# Fitting a minibinder to a CBS domain protein

The binder covered a largely helical surface of a CBS domain-containing protein from Saccharospirillum, where hydrophobic side chains lay among histidines and charged residues. It was a 65-residue minibinder of three helices, with a loop after the first that also reached the target.

Target sequence: MSVSDFMTPNPVKVGTEHTLASIRELFEEHHFHHVLVTEHGKLVGIISDRDVLKALSPFVGKYEEELRDTHTMIKRAYELMTRDPITVSPEAPIIEAVRLMHDKGLSCVPVVNSSQQPMGILTWRDLVRAMIEHSYRKKPKS

Starting binder: QPFLFFDLDSGYITEEQLKAILEFLKEFIKENEDEDDEDDEEIREIARLLYLIFKRMARRQQRRF

The predicted pose of the binder on its target:
């Protein structure tokens, strides 16, 4: 089994100049937890919904919406992203990708082709879903 | 089954969801022990690694609280 069998294809991508405000809106409107940052069609970084939350956390003690809006929301993707994330190919054996996630402590791994173009994203949620689906296929055969 | 109602697409994983996932994976690994298929063996190994990943997450959440 390969990474492409488990991954979420067609990942959400943003440019390096996308603002925190626009990225926050993407996370609020959809059920995904990561966006890939691209430059000229190639992967350069990753931003999680937790990264957005962390960018907002300095204002928790103040509870002032205006401070968040005026300064934090204009930050760009390149300022927030994890640069040069660890990746896997869509053709890689799935067990190698899962082992990499375990060994490196990753919740998410971008899937890129040989030209570093994003093809998908592999998450622990994708893996749990696969286990649940496998369990349903096996139960009737007991 | 409790896992039928688990929303994997929701935001942060809660302590209750994490516990449910750990119990599911533990039982999944046990139920698939007796298999001769190469694909089922790979699925079981994936489940073991995933269990370790979630167990680490659970320990981190406990340390924060």
């Amino acid at each position: 089994m390969s990474v492409s069998d488990f991954m979420t294809p067609n990942p959400v991508k943003v440019g390096t100049e996308h603002t925190l405000a626009s990225i926050r809106e993407l996370f609020e409107e959809h059920h995904f937890h990561h966006v890939l940052v691209t430059e000229h069609g190639k992967l350069v970084g990753i931003i999680s919904d937790r990264d957005v939350l962390k960018a907002l956390s300095p204002f928790v003690g103040k509870y002032e919406e205006e401070l968040r809006d005026t300064h934090t929301m204009i930050k760009r993707a390149y300022e927030l992203m994890t640069r040069d994330p660890i990746t896997v190919s869509p053709e890689a054996p799935i067990i190698e990708a899962v082992r990499l996630m375990h060994d490196k402590g990753l919740s998410c791994v971008p899937v890129v082709n040989s030209s570093q173009q994003p093809m998908g994203i592999l998450t622990w949620r994708d893996l749990v879903r696969a286990m649940i689906e496998h369990s349903y296929r096996k139960k009737p055969k007991s | 089954q409790p896992f039928l109602f688990f929303d994997l697409d929701s935001g942060y994983i809660t302590e209750e969801q994490l516990k449910a996932i750990l119990e599911f994976l533990k039982e999944f690994i046990k139920e698939n022990e007796d298999e001769d298929d190469e694909d089922d063996e790979e699925i079981r190994e994936i489940a073991r690694l995933l269990y370790l990943i979630f167990k680490r997450m659970a320990r981190r959440q406990q340390r924060r609280f």

All structures and binding outcomes here were computed, and none was tested by experiment. Each design was made from the best so far, called the baseline, and compared with it. Mutations always refer to the binder.

## Around the target's His134 and Tyr136

The first design combined Leu25→Met, Asp40→Tyr, Glu45→Asp and Arg56→Lys, and the baseline remained the better predicted binder. Tyr40 rested against the target's His134 but gave up the aspartate's hydrogen bond to it and salt bridge to Lys138. The shorter Asp45 hardly reached target Ile95. Either loss may have contributed.

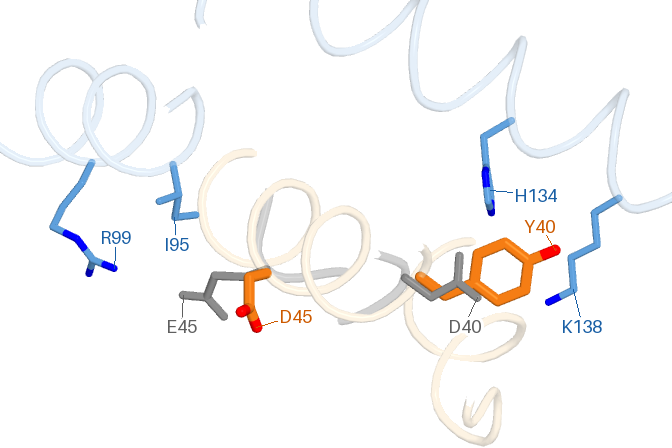
Asp40→Tyr and Glu45→Asp near Ile95, Arg99, His134 and Lys138, with old side chains in gray, new ones in orange and target residues in blue. Throughout, dashed lines are the polar contacts of just the one model drawn; only those that persist from model to model count as bonds in the text.

With Ser10→Gly, Phe28→Tyr, Glu42→Leu and Glu45→Asn, predicted binding was severely impaired. Tyr28 gained a hydrogen bond to the target's His134, but the binder's loop lost backbone hydrogen bonds to target His33 and Arg125. A flexible glycine at position 10 may have loosened that loop.

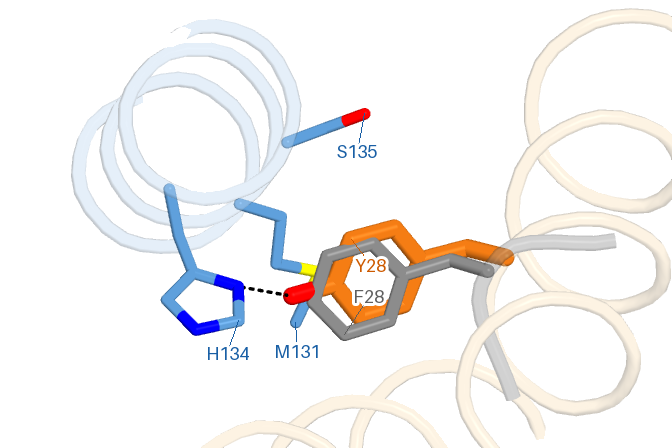
Phe28→Tyr beside the target's Met131, His134 and Ser135.

Introducing Leu4→Glu and Asp39→Glu left predicted binding intact, and the baseline was kept. Position 4 let go of the target's Tyr136, while the longer Glu39 reached target Met1. The leucine contact was apparently dispensable, or its loss was offset.

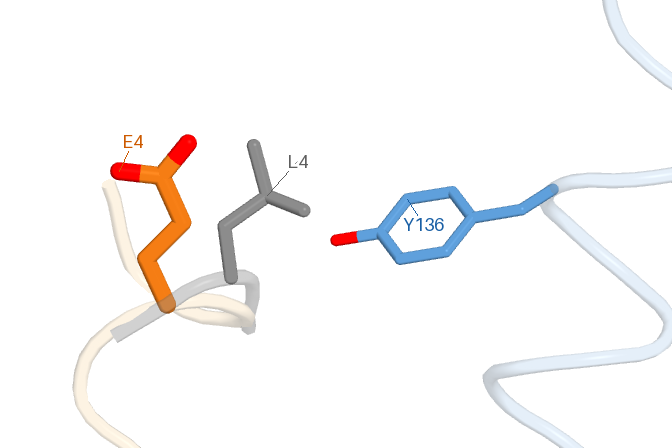
Leu4→Glu near the target's Tyr136.

## The binder's second and third helices

Against Asn32→Ser, Ile46→Met, Leu49→Met and Leu52→Ala, the baseline was the stronger binder in the model. Both methionines added contact with the target's Ile95, while Ala52 largely withdrew from target His102. Flexible methionines may have suited this hydrophobic patch less well than the branched residues they replaced.

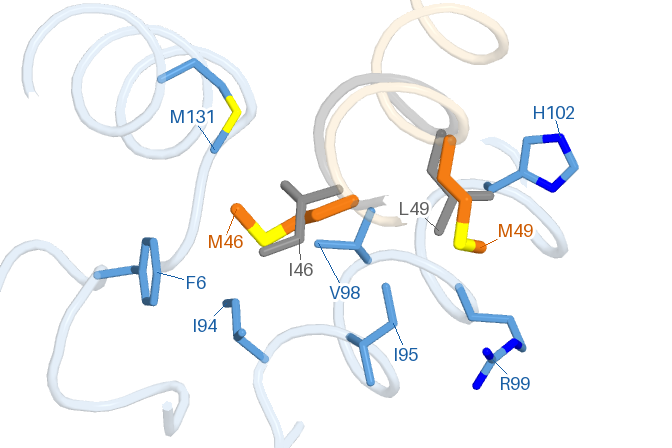
Ile46→Met and Leu49→Met among target residues including Ile94, Ile95, Val98 and His102.

The design carrying Asp9→Glu, Leu25→Gln, Ile46→Phe and Arg64→Lys was predicted to bind far more poorly. It could not be placed reliably on the target, so its contacts offered no explanation. Ile46 had fitted among the target's Phe6, Ile94, Val98 and Met131, where an aromatic ring might have been too bulky.

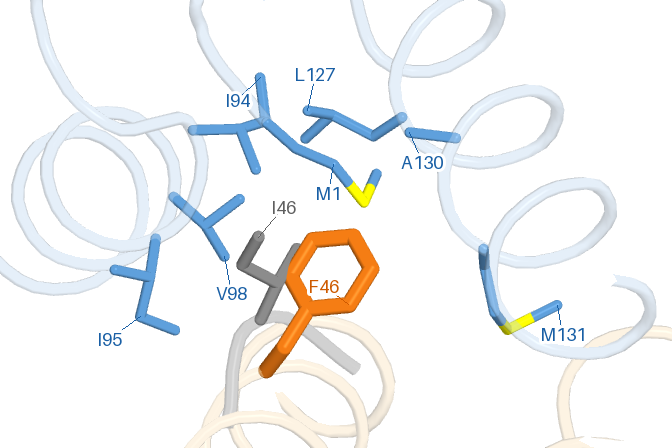
Ile46→Phe with target residues including Ile94, Val98 and Met131.

Introducing Leu18→Tyr and Arg44→Val raised predicted binding, and both were carried into a new baseline. Neither position made lasting contact with the target before or after. Elsewhere, binder Ile21 met target Trp124, and binder Arg56 and Arg60 engaged target Gly105. The effect was presumably indirect, perhaps through the way the helices settled together.

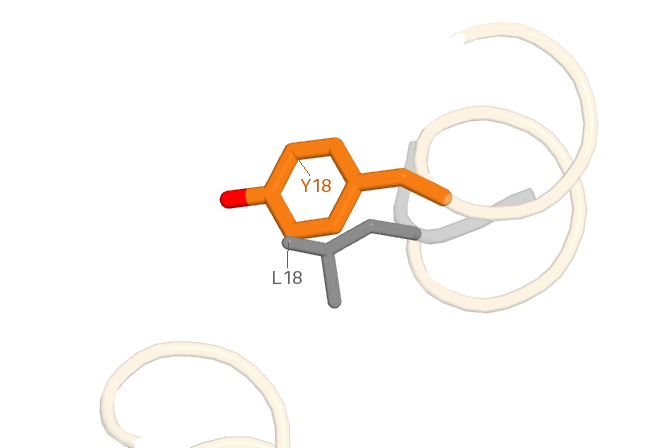
Leu18→Tyr, with no target residue close enough to be drawn.

Leu50→Pro with Phe54→Tyr left the baseline by far the better predicted binder. The binder adopted a different pose, in which position 50 lost the target's Trp124, Leu127 and Val128, and Tyr54 lay against target Ile86. Proline lacks the backbone NH needed within a helix, so it probably distorted helix 3.

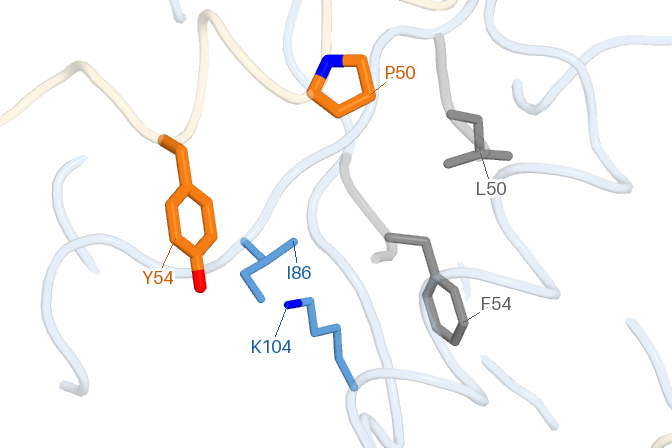
Leu50→Pro and Phe54→Tyr with the target's Ile86 and Lys104, the old binder laid onto the new pose.

For Asn32→Glu with Leu52→Gln, computed binding was essentially unchanged, and neither was retained. Glu32 formed a salt bridge with the target's Lys138, and Gln52 preserved the contact with target His102. An exposed ion pair competes with water, which may explain why it brought no clear benefit.

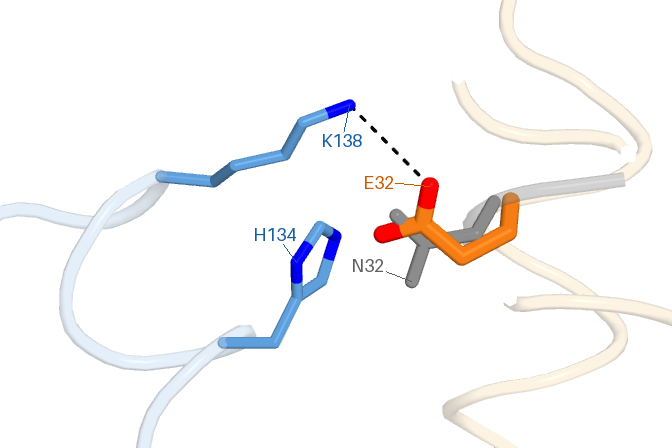
Asn32→Glu near the target's His134 and Lys138.

## The binder's loop and the target's Trp124 and His102

Introducing Leu8→Arg, Phe24→His, Phe54→Trp and Met57→Lys sharply lowered predicted binding. Leu8 had touched the target's Val128 and hydrogen-bonded through its backbone to Arg125, whereas Arg8 sat near the like charge of target Arg50. Lys57 lost target Ser107 and Trp124, and His24 kept little contact. Adding positive charge near a basic surface was a plausible part of the cost.

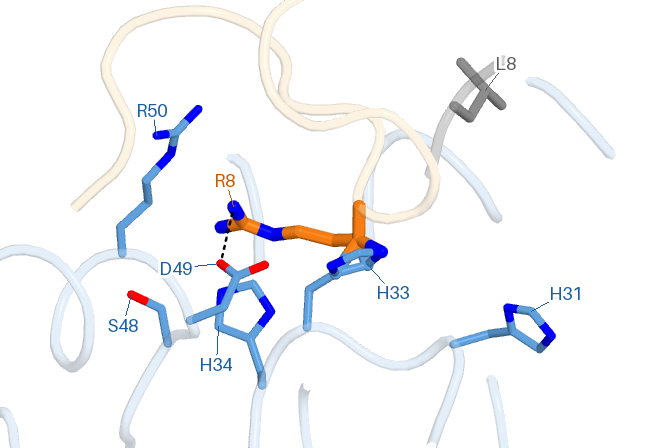
Leu8→Arg near the target's His31, His33, Asp49 and Arg50, the old binder laid onto the new pose.

The baseline was also predicted to outperform the design with Phe24→His, Leu25→Val, Ile43→Leu and Leu50→Ile. His24 and Leu43 both lost the target's Met131. Ile50 retained target Leu127 but no longer covered Trp124 or Val128. Together these changes suggested a poorer hydrophobic fit, even though most were conservative.

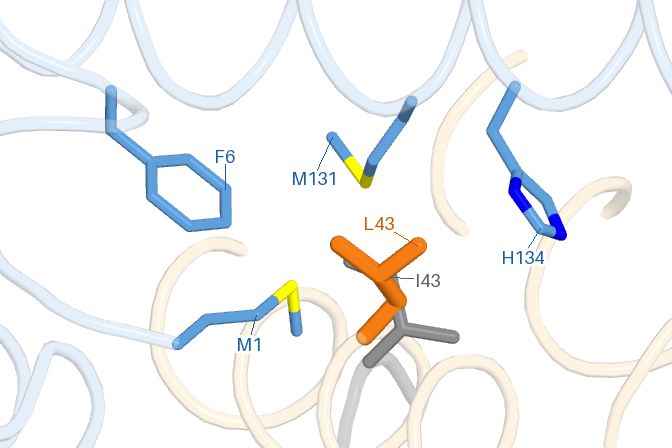
Ile43→Leu among the target's Met1, Phe6, Met131 and His134.

With Asp9→Asn, Tyr12→Ala, Ile53→Gln and Phe54→Leu, modelled binding was impaired. Ala12 could not reach the target's Arg50 and Leu53 as the tyrosine had, Gln53 lost target Met101, and Leu54 left target Trp124. Less nonpolar surface was probably buried, though no single mutation could be blamed.

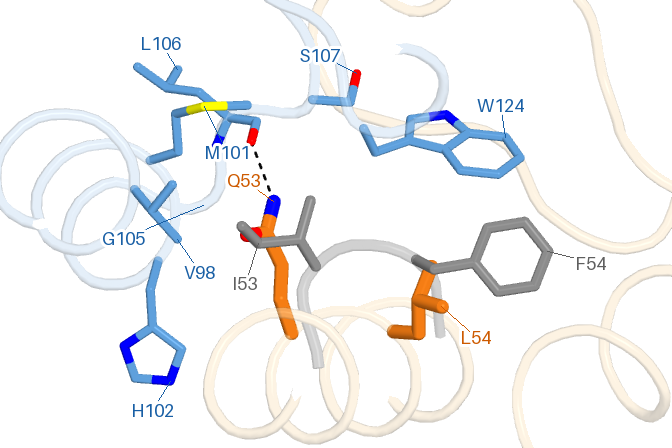
Ile53→Gln and Phe54→Leu near the target's Met101, His102 and Trp124.

Introducing Asp36→Glu and Leu52→Asp left predicted binding much as it was, so the baseline stood. Position 36 stayed clear of the target. Asp52 still lay against the target's His102 and added a hydrogen bond to it. As with glutamine earlier, position 52 tolerated a polar side chain that maintained this contact.

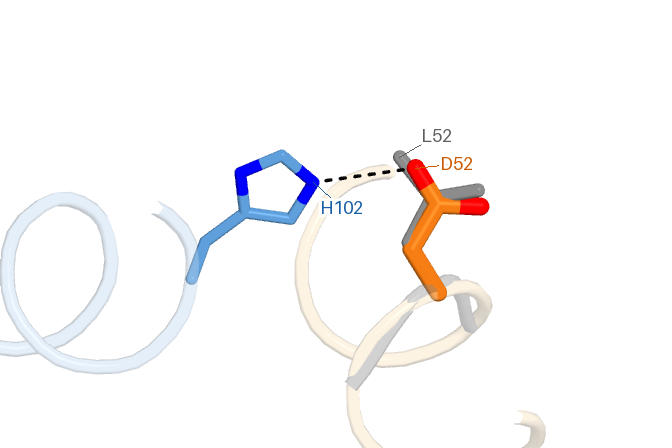
Leu52→Asp beside the target's His102.

The design with Asp9→Gln, Phe28→Tyr, Glu45→Gln and Ile53→Lys fell far behind the baseline as a predicted binder. Lys53 exchanged the isoleucine's contacts with the target's Met101 and His102 for a hydrogen bond to the Leu106 backbone, and binder Arg56 lost its hold on target His102 and Gly105. A charged residue seemed ill-suited to position 53. Tyr28 again hydrogen-bonded to target His134 without rescuing the design.

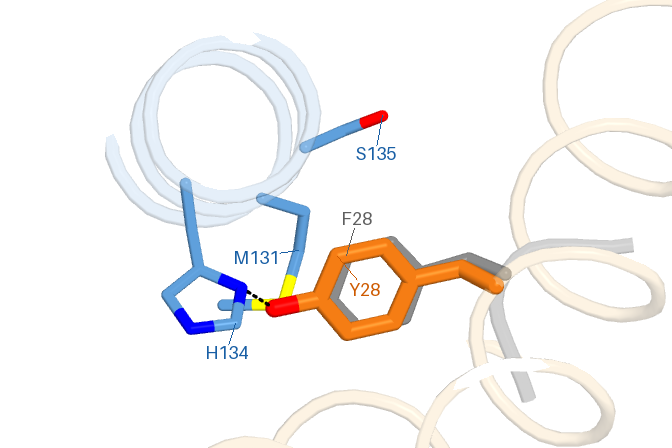
Phe28→Tyr with the target's Met131, His134 and Ser135.

## Between the target's Arg50 and Ile94

With Pro2→Asn, Gly11→Pro, Asp40→Ser and Met57→Glu, predicted binding was improved, and all four entered the baseline. Pro11 nestled against the target's Asp49 and Leu53, with a backbone hydrogen bond to Arg50, and may have stiffened the loop. Glu57 kept the methionine's contacts with target Ser107 and Trp124 while adding a hydrogen bond to Ser107 and a salt bridge to Arg50.

Asn2 made no lasting contact, and Ser40 gave up the salt bridge to target Lys138, which was evidently not essential. Pro11 and Glu57 were the likeliest contributors, but neither was tested alone.

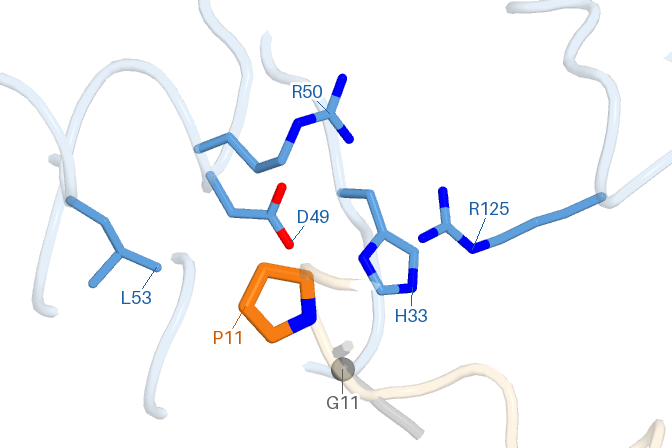
Gly11→Pro near the target's His33, Asp49, Arg50, Leu53 and Arg125.

Introducing Glu42→Arg, Ala47→Asn, Leu52→Trp and Arg56→Glu greatly lowered predicted binding. The binder moved to another pose, with Asn47 against the target's Met101 and His102 and the other three positions out of contact. Arg56 had hydrogen-bonded to the backbone of target Met101, His102 and Leu106. Glutamate cannot donate such bonds to carbonyl oxygens, which may have helped dislodge the helix.

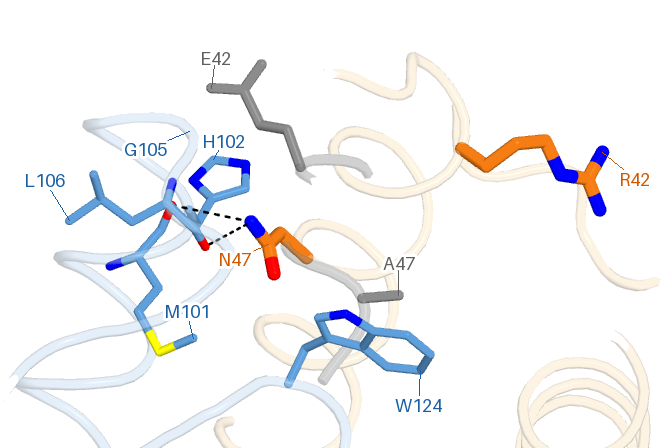
Ala47→Asn and Glu42→Arg with the target's Met101, His102, Leu106 and Trp124, the old binder laid onto the new pose.

The design with Phe28→Ala, Glu45→Ser, Phe54→Val and Gln61→Met roughly matched the baseline in predicted binding and was not adopted. Ala28 lost the target's Met131 and His134, Ser45 lost a salt bridge to Arg99, and Met61 left Arg50. Val54 still touched target Trp124. The lost contacts were either minor or offset by the loop's new ones with target Val128 and Arg129.

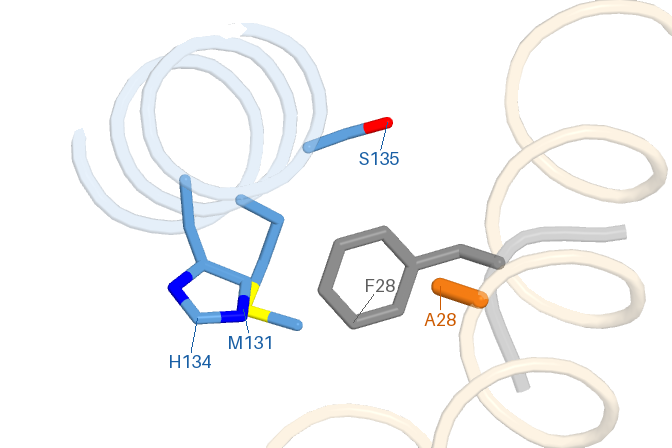
Phe28→Ala near the target's Met131, His134 and Ser135.

With Ile46→Leu and Glu57→Val, predicted binding was heavily impaired. The pose shifted, and although Leu46 touched more of the target's hydrophobic patch, Val57 lost target Arg50, Ser107 and Trp124. Removing the glutamate was the more obvious explanation, but an effect of Leu46 could not be excluded.

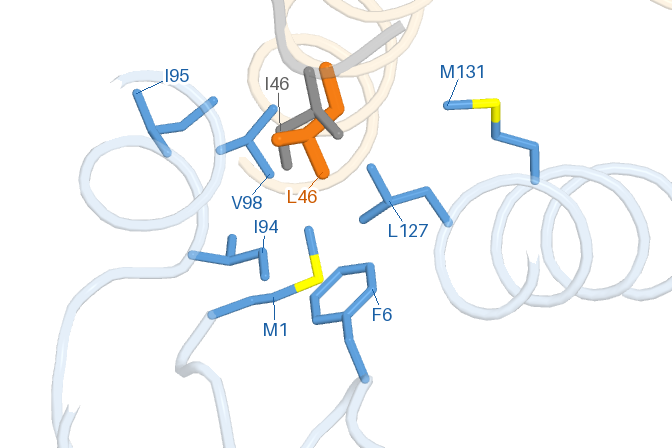
Ile46→Leu among target residues including Phe6, Ile94, Ile95 and Val98.

## What the target asks of a binder

The best design overall carried Pro2→Asn, Gly11→Pro, Leu18→Tyr, Asp40→Ser, Arg44→Val and Met57→Glu. It was predicted to bind better than the starting design, with a confidently modelled interface.

Final binder: QNFLFFDLDSPYITEEQYKAILEFLKEFIKENEDEDDEDSEEIVEIARLLYLIFKREARRQQRRF

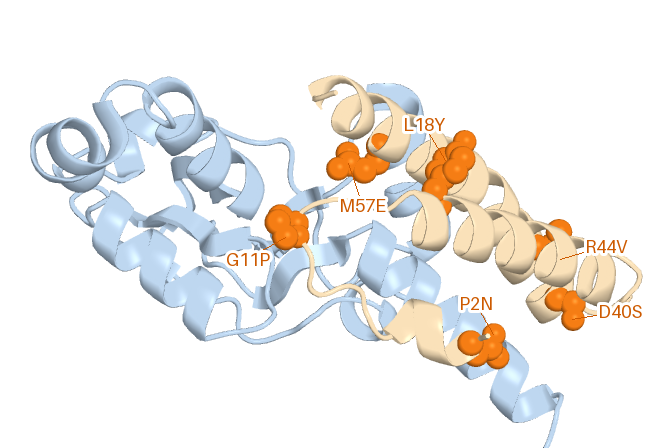
The final complex, with the target in pale blue, the binder in pale orange and side chains that differ from the start as orange spheres.

The predictions favored a hydrophobic center, although combined mutations left individual contributions uncertain. The binder's Ile46, Leu49, Leu50 and Ile53 supplied branched side chains for the target's Ile94, Val98, Met101, Trp124, Leu127 and Val128. Binder Phe24 and Ile43 covered target Met131.

Around this center, the predictions favored an arginine at binder position 56 to reach the target backbone, and a glutamate at 57 facing target Arg50 and Ser107. They also favored a loop that kept Leu8, Asp9, Ser10 and Tyr12, with proline at 11, holding the target's His33, Arg50 and Arg125 through backbone hydrogen bonds. There was more latitude at binder positions 4, 28, 45, 52 and 54, though only for some substitutions.

The features to avoid, on these predictions, were proline within helix 3, positive charge near the target's Arg50, polar residues at binder positions 24 and 53, and even conservative replacements for the binder's Ile46 and Leu50.